Engineer: The target is a DUF3037 domain-containing protein from Beggiatoa, with the sequence MKKIVCQYAVVRFMPMIETEEFINIGVILLAPQQRFFGFKLVTKRVGRIRHMFGKKVRDTYRFARKAILEKELSGFKEILQKYWQENCSDIKASDFAKRQFSEFIRPRETMIRFSESKVILSEDEEKALNEIFQFYVERELK

The starting nanobody is QVQLVESGGGLVQVGGSLRLSCVVSGSDFSKLLVGWYRQAPGKRREMVADITKYGIPNYAGSVKGRFTISRDNAKKTSYLQMNNVKPEDTGVYYCRLNTLDGYWGQGTQVTVSS

The predicted pose of the binder on its target:
Amino acid sequence: MKKIVCQYAVVRFMPMIETEEFINIGVILLAPQQRFFGFKLVTKRVGRIRHMFGKKVRDTYRFARKAILEKELSGFKEILQKYWQENCSDIKASDFAKRQFSEFIRPRETMIRFSESKVILSEDEEKALNEIFQFYVERELK
Amino acid sequence: QVQLVESGGGLVQVGGSLRLSCVVSGSDFSKLLVGWYRQAPGKRREMVADITKYGIPNYAGSVKGRFTISRDNAKKTSYLQMNNVKPEDTGVYYCRLNTLDGYWGQGTQVTVSS
Repeated sequence: MKKIVCQYAVVRFMPMIETEEFINIGVILLAPQQRFFGFKLVTKRVGRIRHMFGKKVRDTYRFARKAILEKELSGFKEILQKYWQENCSDIKASDFAKRQFSEFIRPRETMIRFSESKVILSEDEEKALNEIFQFYVERELK
Repeated sequence: QVQLVESGGGLVQVGGSLRLSCVVSGSDFSKLLVGWYRQAPGKRREMVADITKYGIPNYAGSVKGRFTISRDNAKKTSYLQMNNVKPEDTGVYYCRLNTLDGYWGQGTQVTVSS
């Protein structure tokens, strides 16, 4: 079977912790067997955020996405790539990546939250990332 | 049916060079990470190098700077260029496709002589 094991989490924006209301804004995906980590975040179609939480919260999301979230995700990706380049042990490289992914998505008291980790099988980790993003983030679009 | 066939092994003197090849059939080779592993007598199989579908290589510390992994997706082939070989490089070399089930070749023997 030519399937790749992918582990993913949905990125959630929860601007009001006391109500626990959130919107799915992205997906992160790890395919350790392919030494791959990737992510997608909503960038243009933020109307759901404005509709649900108002214009100020949408603007806060746009700022937080660019200034903080994208940098954190890119930094995490670089940490994994550096580890993979320095450590060629298949078992240890996979275990390290899985532990780092679990730590990265751990619950925290911030506006950006993650779902629990989920596992799927795919033939293409980039295709999987796009399909999961469409399903959780953009499926309502007409 | 996925098959991996290694070739290019043999006897090489310390400091010499060999080029190993792994031809893959029955898979979407261009979409998969391919790796090279080796096993010396009495030791566990260890990873030597691998290369992503984008051509990004990774090496074990013991071979970094001496070995070079490459791939030719058109020929469904991965190469391991072994330079400046040492006695500790002796062993059976296997290629592998990193999938859920994992696929291994039969291996090719490399023996480094003094």

Analyst: All structures and binding outcomes here are model predictions, not measurements.

Engineer: Numbering each chain sequentially, what does Y to S at position 54 in the nanobody's CDR2 do?

Analyst: It is predicted to weaken binding sharply. Y54 hydrogen bonds to E126 on a target helix, and with serine the model cannot place the nanobody reliably. Serine keeps a hydroxyl but is probably too short to reach the glutamate. The starting design remains our template, the best so far.

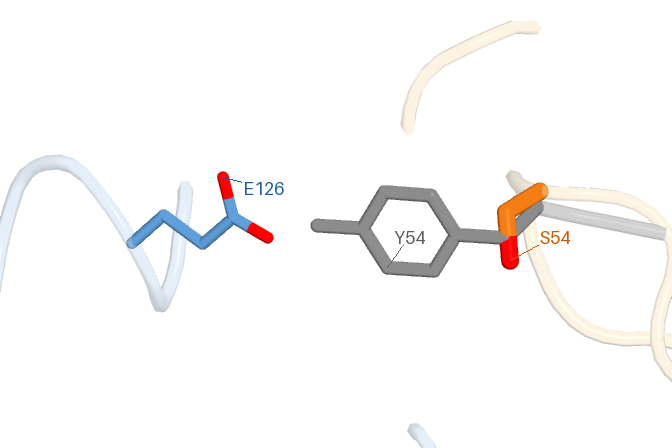
Y to S at position 54, overlaid on the template's pose near E126, with the old side chain gray, the new one orange and target residues blue. Dashes in these pictures mark polar contacts in a single prediction; the text goes by what most predictions agree on, which may be fewer bonds.

Engineer: What about T to D at position 99 with L to T at position 100, in CDR3?

Analyst: Predicted affinity increases, and this mutant becomes the template. Both positions keep their backbone hydrogen bonds, 99 to the target's Q33 and 100 to its K3. D99 now also rests against K3, and the binder's D101 gains a salt bridge to it. T100 gives up leucine's contacts with the target's V5 and L121, and the binder's S27 leaves the target's K2. Acidic groups around K3 may outweigh those losses, though neither edit can be credited alone.

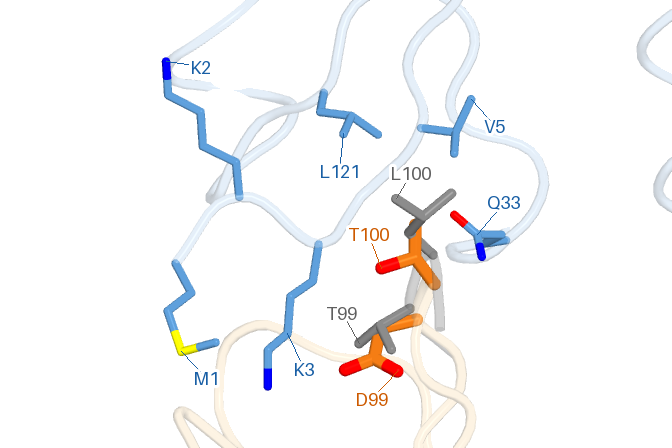
T to D at position 99 and L to T at position 100, with target residues including K3, V5, Q33 and L121.

Engineer: And Y to G at position 59, in CDR2?

Analyst: That is expected to reduce affinity, so the tyrosine stays. Y59 only grazes the target's C88, and glycine grazes Q85 and C88, so the contacts explain little. Glycine may loosen the backbone beside the binder's N58, which does engage the target.

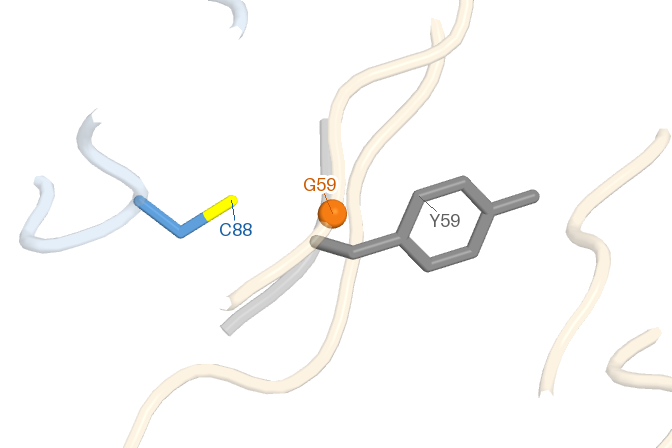
Y to G at position 59, with the target's C88.

Engineer: Suppose we pair D to R at position 50 with T to Q at position 52, both in CDR2.

Analyst: The mutant is much less likely to bind, by the model, and is dropped. D50 forms a salt bridge with the target's R35, although it also lies near the target's negative D90. T52 merely brushes the target's Q34 and R35. No dependable pose emerges after the edits. Arginine facing R35 could be repelled, but the glutamine may contribute too.

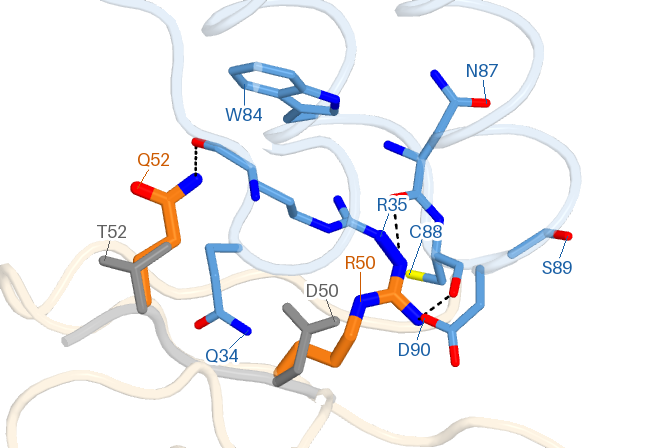
D to R at position 50 and T to Q at position 52, with target residues including Q34, R35 and D90.

Engineer: How does L to A at position 32, in CDR1, fare?

Analyst: Predicted affinity decreases steeply, so we keep leucine. L32 sits against I4 on a target strand, a hydrophobic pairing that alanine's lone methyl probably cannot maintain. The model no longer settles on a binding arrangement.

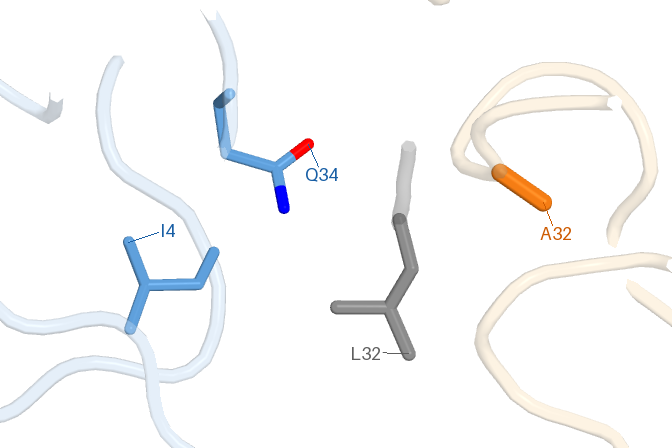
L to A at position 32, with the target's I4 and Q34.

Engineer: What happens with L to F at position 33 in CDR1, plus P to E at position 57 in CDR2?

Analyst: Together they are predicted to weaken binding greatly, and the template stands. L33 nestles against the target's Q34 and R35, with a backbone hydrogen bond to Q34, while P57 hardly meets the target's Q85. The mutant's placement is uncertain. A crowded ring or the loss of proline's rigidity could be responsible, and this pair cannot tell us which.

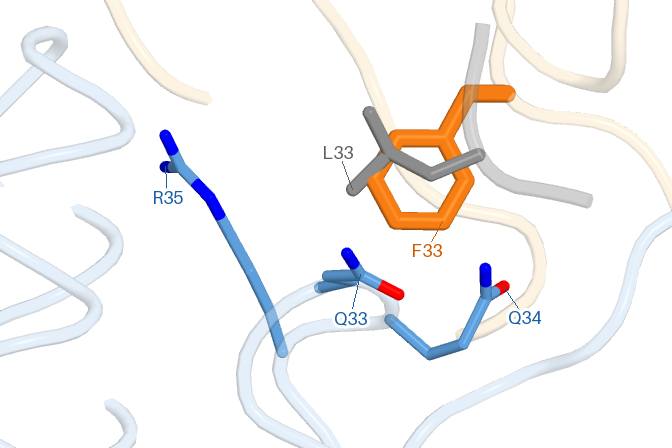
L to F at position 33, with the target's Q33, Q34 and R35.

Engineer: What about R to H at position 96, at the base of CDR3?

Analyst: It is expected to reduce affinity substantially, so arginine stays. R96 makes a salt bridge with the target's D90. Histidine is shorter and mostly uncharged at neutral pH, so it probably cannot replace that link, and the model finds no convincing complex.

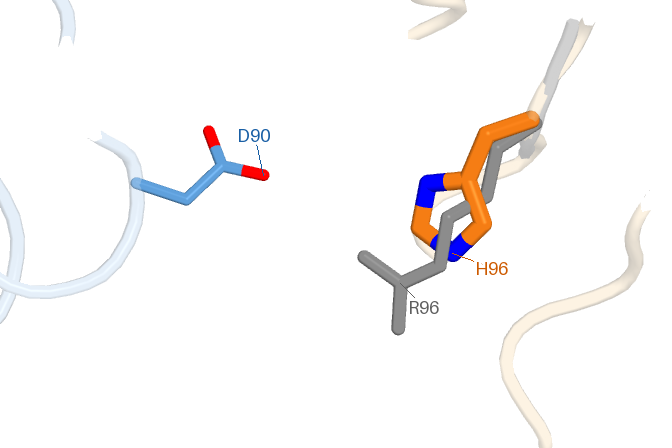
R to H at position 96, overlaid on the template's pose beside the target's D90.

Engineer: And T to R at position 100?

Analyst: By the model, this mutant is far less likely to bind, and we keep threonine. T100 lies against the target's K3, their backbones joined by a hydrogen bond. Leucine also made those contacts, but arginine yields no reliable pose. Its long, positive side chain may be unwelcome beside the lysine.

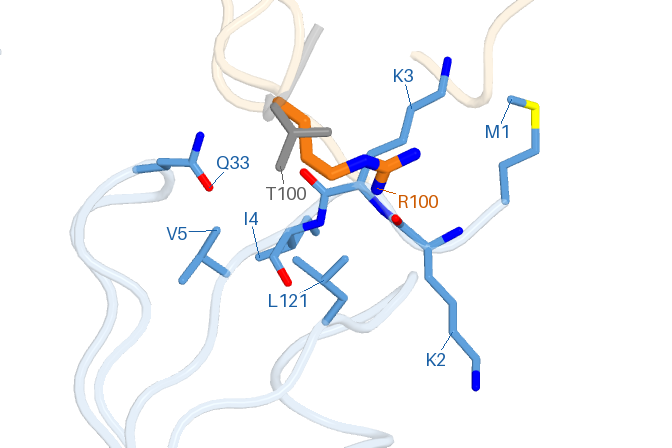
T to R at position 100, overlaid on the template's pose, with target residues including K2, K3, V5 and L121.

Engineer: What does L to F at position 33 do alone?

Analyst: Predicted affinity again decreases sharply, leaving the template as it is. The pose is uncertain even with the binder's P57 intact, so phenylalanine is enough to cause a large drop. The space leucine fills against the target's Q34 and R35 may not admit a rigid ring.

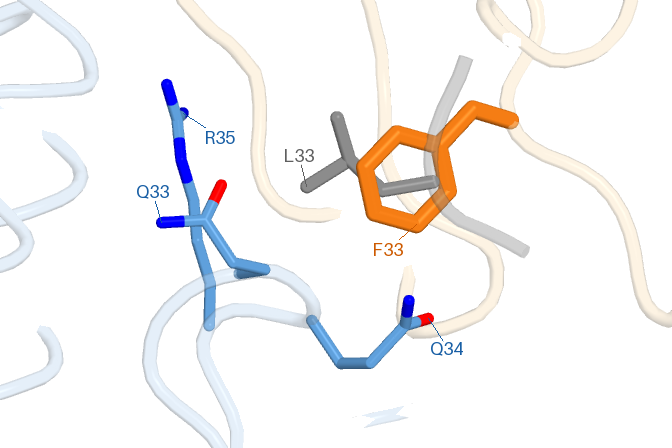
L to F at position 33 on its own, with the target's Q33, Q34 and R35.

Engineer: Take K to Y at position 31 in CDR1, with D to Y at position 99.

Analyst: The pair is predicted to weaken binding severely and is not kept. K31 only skims the target's I4, Q34 and E123 through E125, whereas D99 touches its K3 and hydrogen bonds through the backbone to its Q33. The mutant has no settled position on the target. Added bulk or lost charge at either site could explain that.

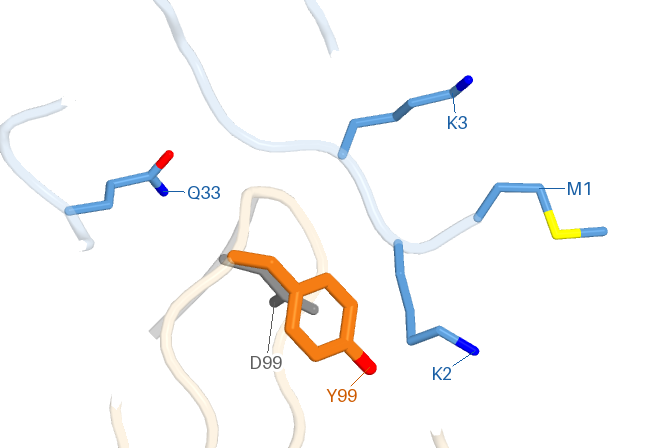
D to Y at position 99, with the target's M1, K2, K3 and Q33.

Engineer: How about D to I at position 99 and D to W at position 101?

Analyst: They are expected to reduce affinity markedly, so both aspartates stay. D99 rests on the target's K3 and D101 forms a salt bridge with it. Two hydrophobic replacements strip away the negative charge around that lysine, which may be why no credible pose remains. Their separate effects are unknown.

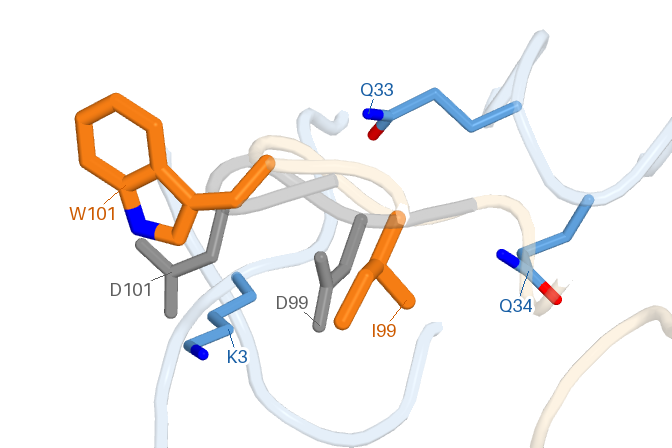
D to I at position 99 and D to W at position 101, with the target's K3, Q33 and Q34.

Engineer: What about Y to H at position 54?

Analyst: This edit is predicted to strengthen binding and enters the template. In the outgoing template, Y54 contacts the target's F36 and E126 and hydrogen bonds to E126. Histidine loses F36 but keeps both interactions with E126, and the binder's neighboring K53 gains a salt bridge to that glutamate. A compact polar ring may retain the reach serine lacks while leaving room for the lysine.

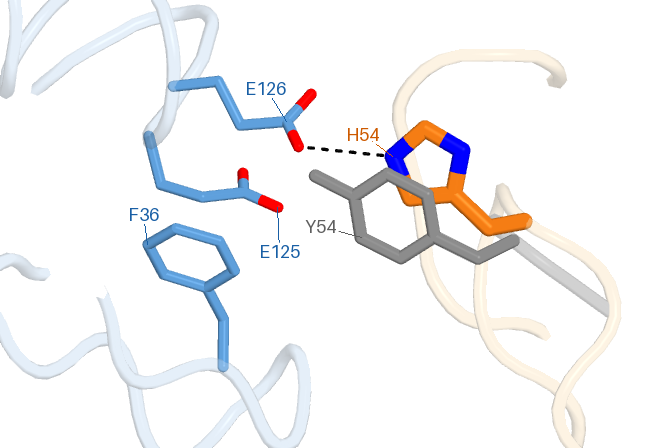
Y to H at position 54, with the target's F36, E125 and E126.

Engineer: And K to S at position 31 with D to S at position 101?

Analyst: Predicted affinity decreases, so neither is carried forward. S31 brushes the target's I4, Q34 and E123 just as lysine does. S101, however, loses the salt bridge to the target's K3 and makes no lasting contact. That lost bridge is the likelier cause, though the edits are not separated.

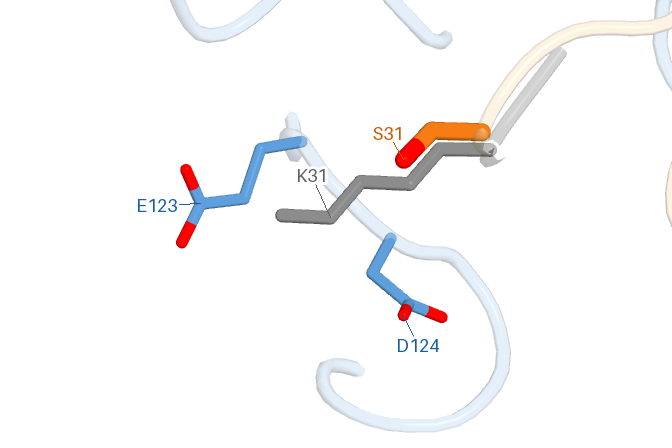
K to S at position 31, with the target's E123 and D124.

Engineer: What does N to T at position 98, in CDR3, do?

Analyst: The mutant is much less likely to bind, by the model, so asparagine stays. Threonine preserves the hydrogen bonds to the target's Q33 and Q34 but no longer fits closely against Q33. The binder's D99 also loses its backbone hydrogen bond to Q33. Threonine's branch near the backbone may shift the loop.

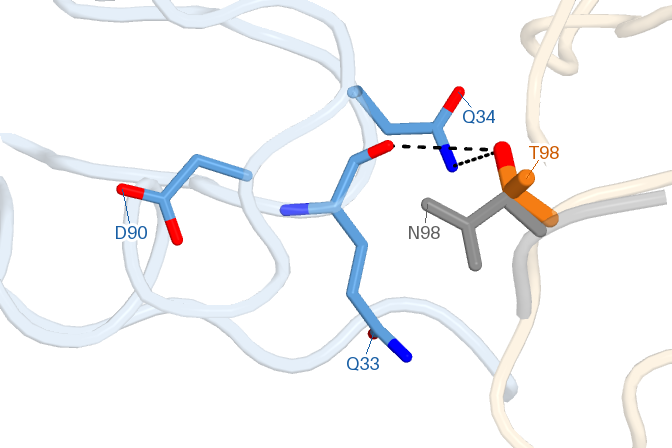
N to T at position 98, with the target's Q33, Q34 and D90.

Engineer: How does D to Y at position 50 fare?

Analyst: It is expected to enhance affinity, and it joins the template. The salt bridge to the target's R35 goes, but tyrosine lies against both R35 and C88. The binder's N58 gains a hydrogen bond to the target's W84 backbone, and its N98 gains one to the target's D90. Meanwhile N58 loses its packing with R35, and the binder's H54 its packing with the target's E126. A neutral ring may fill this space better while removing a negative charge near D90.

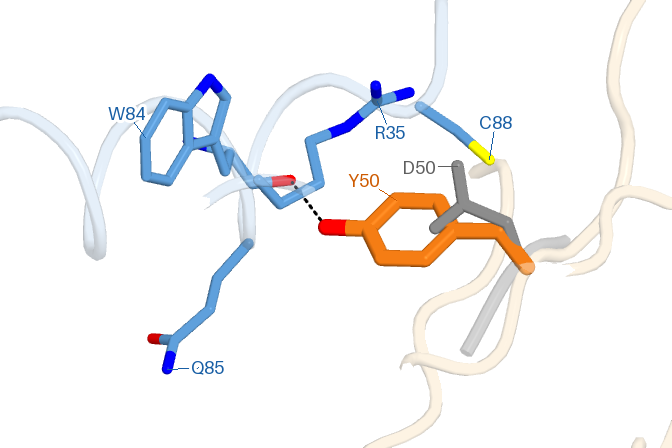
D to Y at position 50, with the target's R35, W84, Q85 and C88.

Engineer: What about L to E at position 33 with D to S at position 99?

Analyst: These are predicted to weaken binding heavily, so the template is unchanged. L33 fits against the target's Q34 and R35, and D99 against its K3, but the mutant cannot be positioned with confidence. Glutamate may be costly to bury even near R35, and serine removes a charge beside K3. Either could matter.

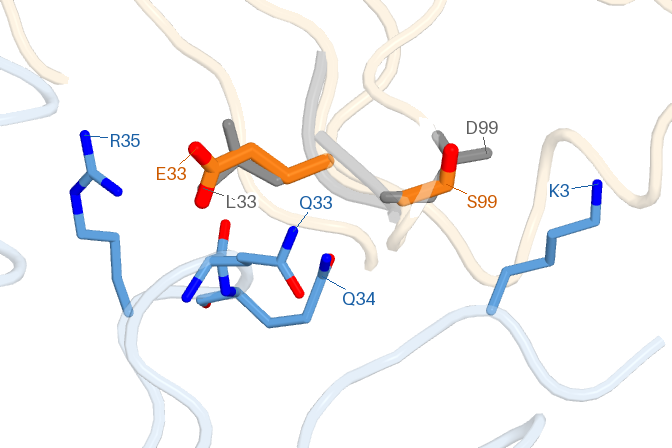
L to E at position 33 and D to S at position 99, overlaid on the template's pose, with the target's K3, Q33, Q34 and R35.

Engineer: Which design is best overall?

Analyst: The current template, carrying Y50, H54, D99 and T100. Its predicted affinity is far above the start's, with moderate confidence in the interface. Its sequence is QVQLVESGGGLVQVGGSLRLSCVVSGSDFSKLLVGWYRQAPGKRREMVAYITKHGIPNYAGSVKGRFTISRDNAKKTSYLQMNNVKPEDTGVYYCRLNDTDGYWGQGTQVTVSS

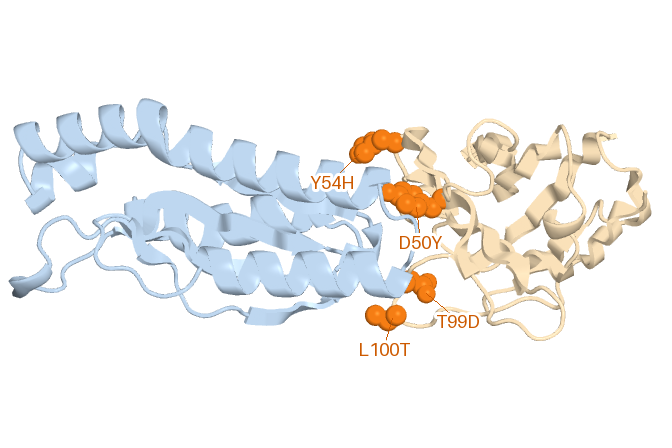
The final complex, with the target pale blue, the binder pale orange and side chains that differ from the start as orange spheres.

Engineer: So what does this target want from a binder?

Analyst: The predictions favor a CDR3 that meets the target's K3 with backbone pairing and negative charge, here from the binder's T100, D99 and D101. They favor N98 against the target's Q33 and Q34, and R96 opposite its D90, which framework residues Y37 and M47 also contact. In CDR1, they favor leucines at 32 and 33, against the target's I4 and its Q34 and R35 respectively. In CDR2, they favor a neutral aromatic at 50 over the target's R35 and C88, and a polar ring at 54 reaching its E126. The binder's K53 pairs with the target's D124 and E125, and its N58 bonds to the backbone of W84 and Q85.

The predictions disfavor shrinking binder positions 32, 54 or 59, and placing phenylalanine at 33, histidine at 96, threonine at 98 or arginine at 100. With the caveat that these come from paired edits, they also argue against positive charge facing the target's R35 and against removing the acids around its K3.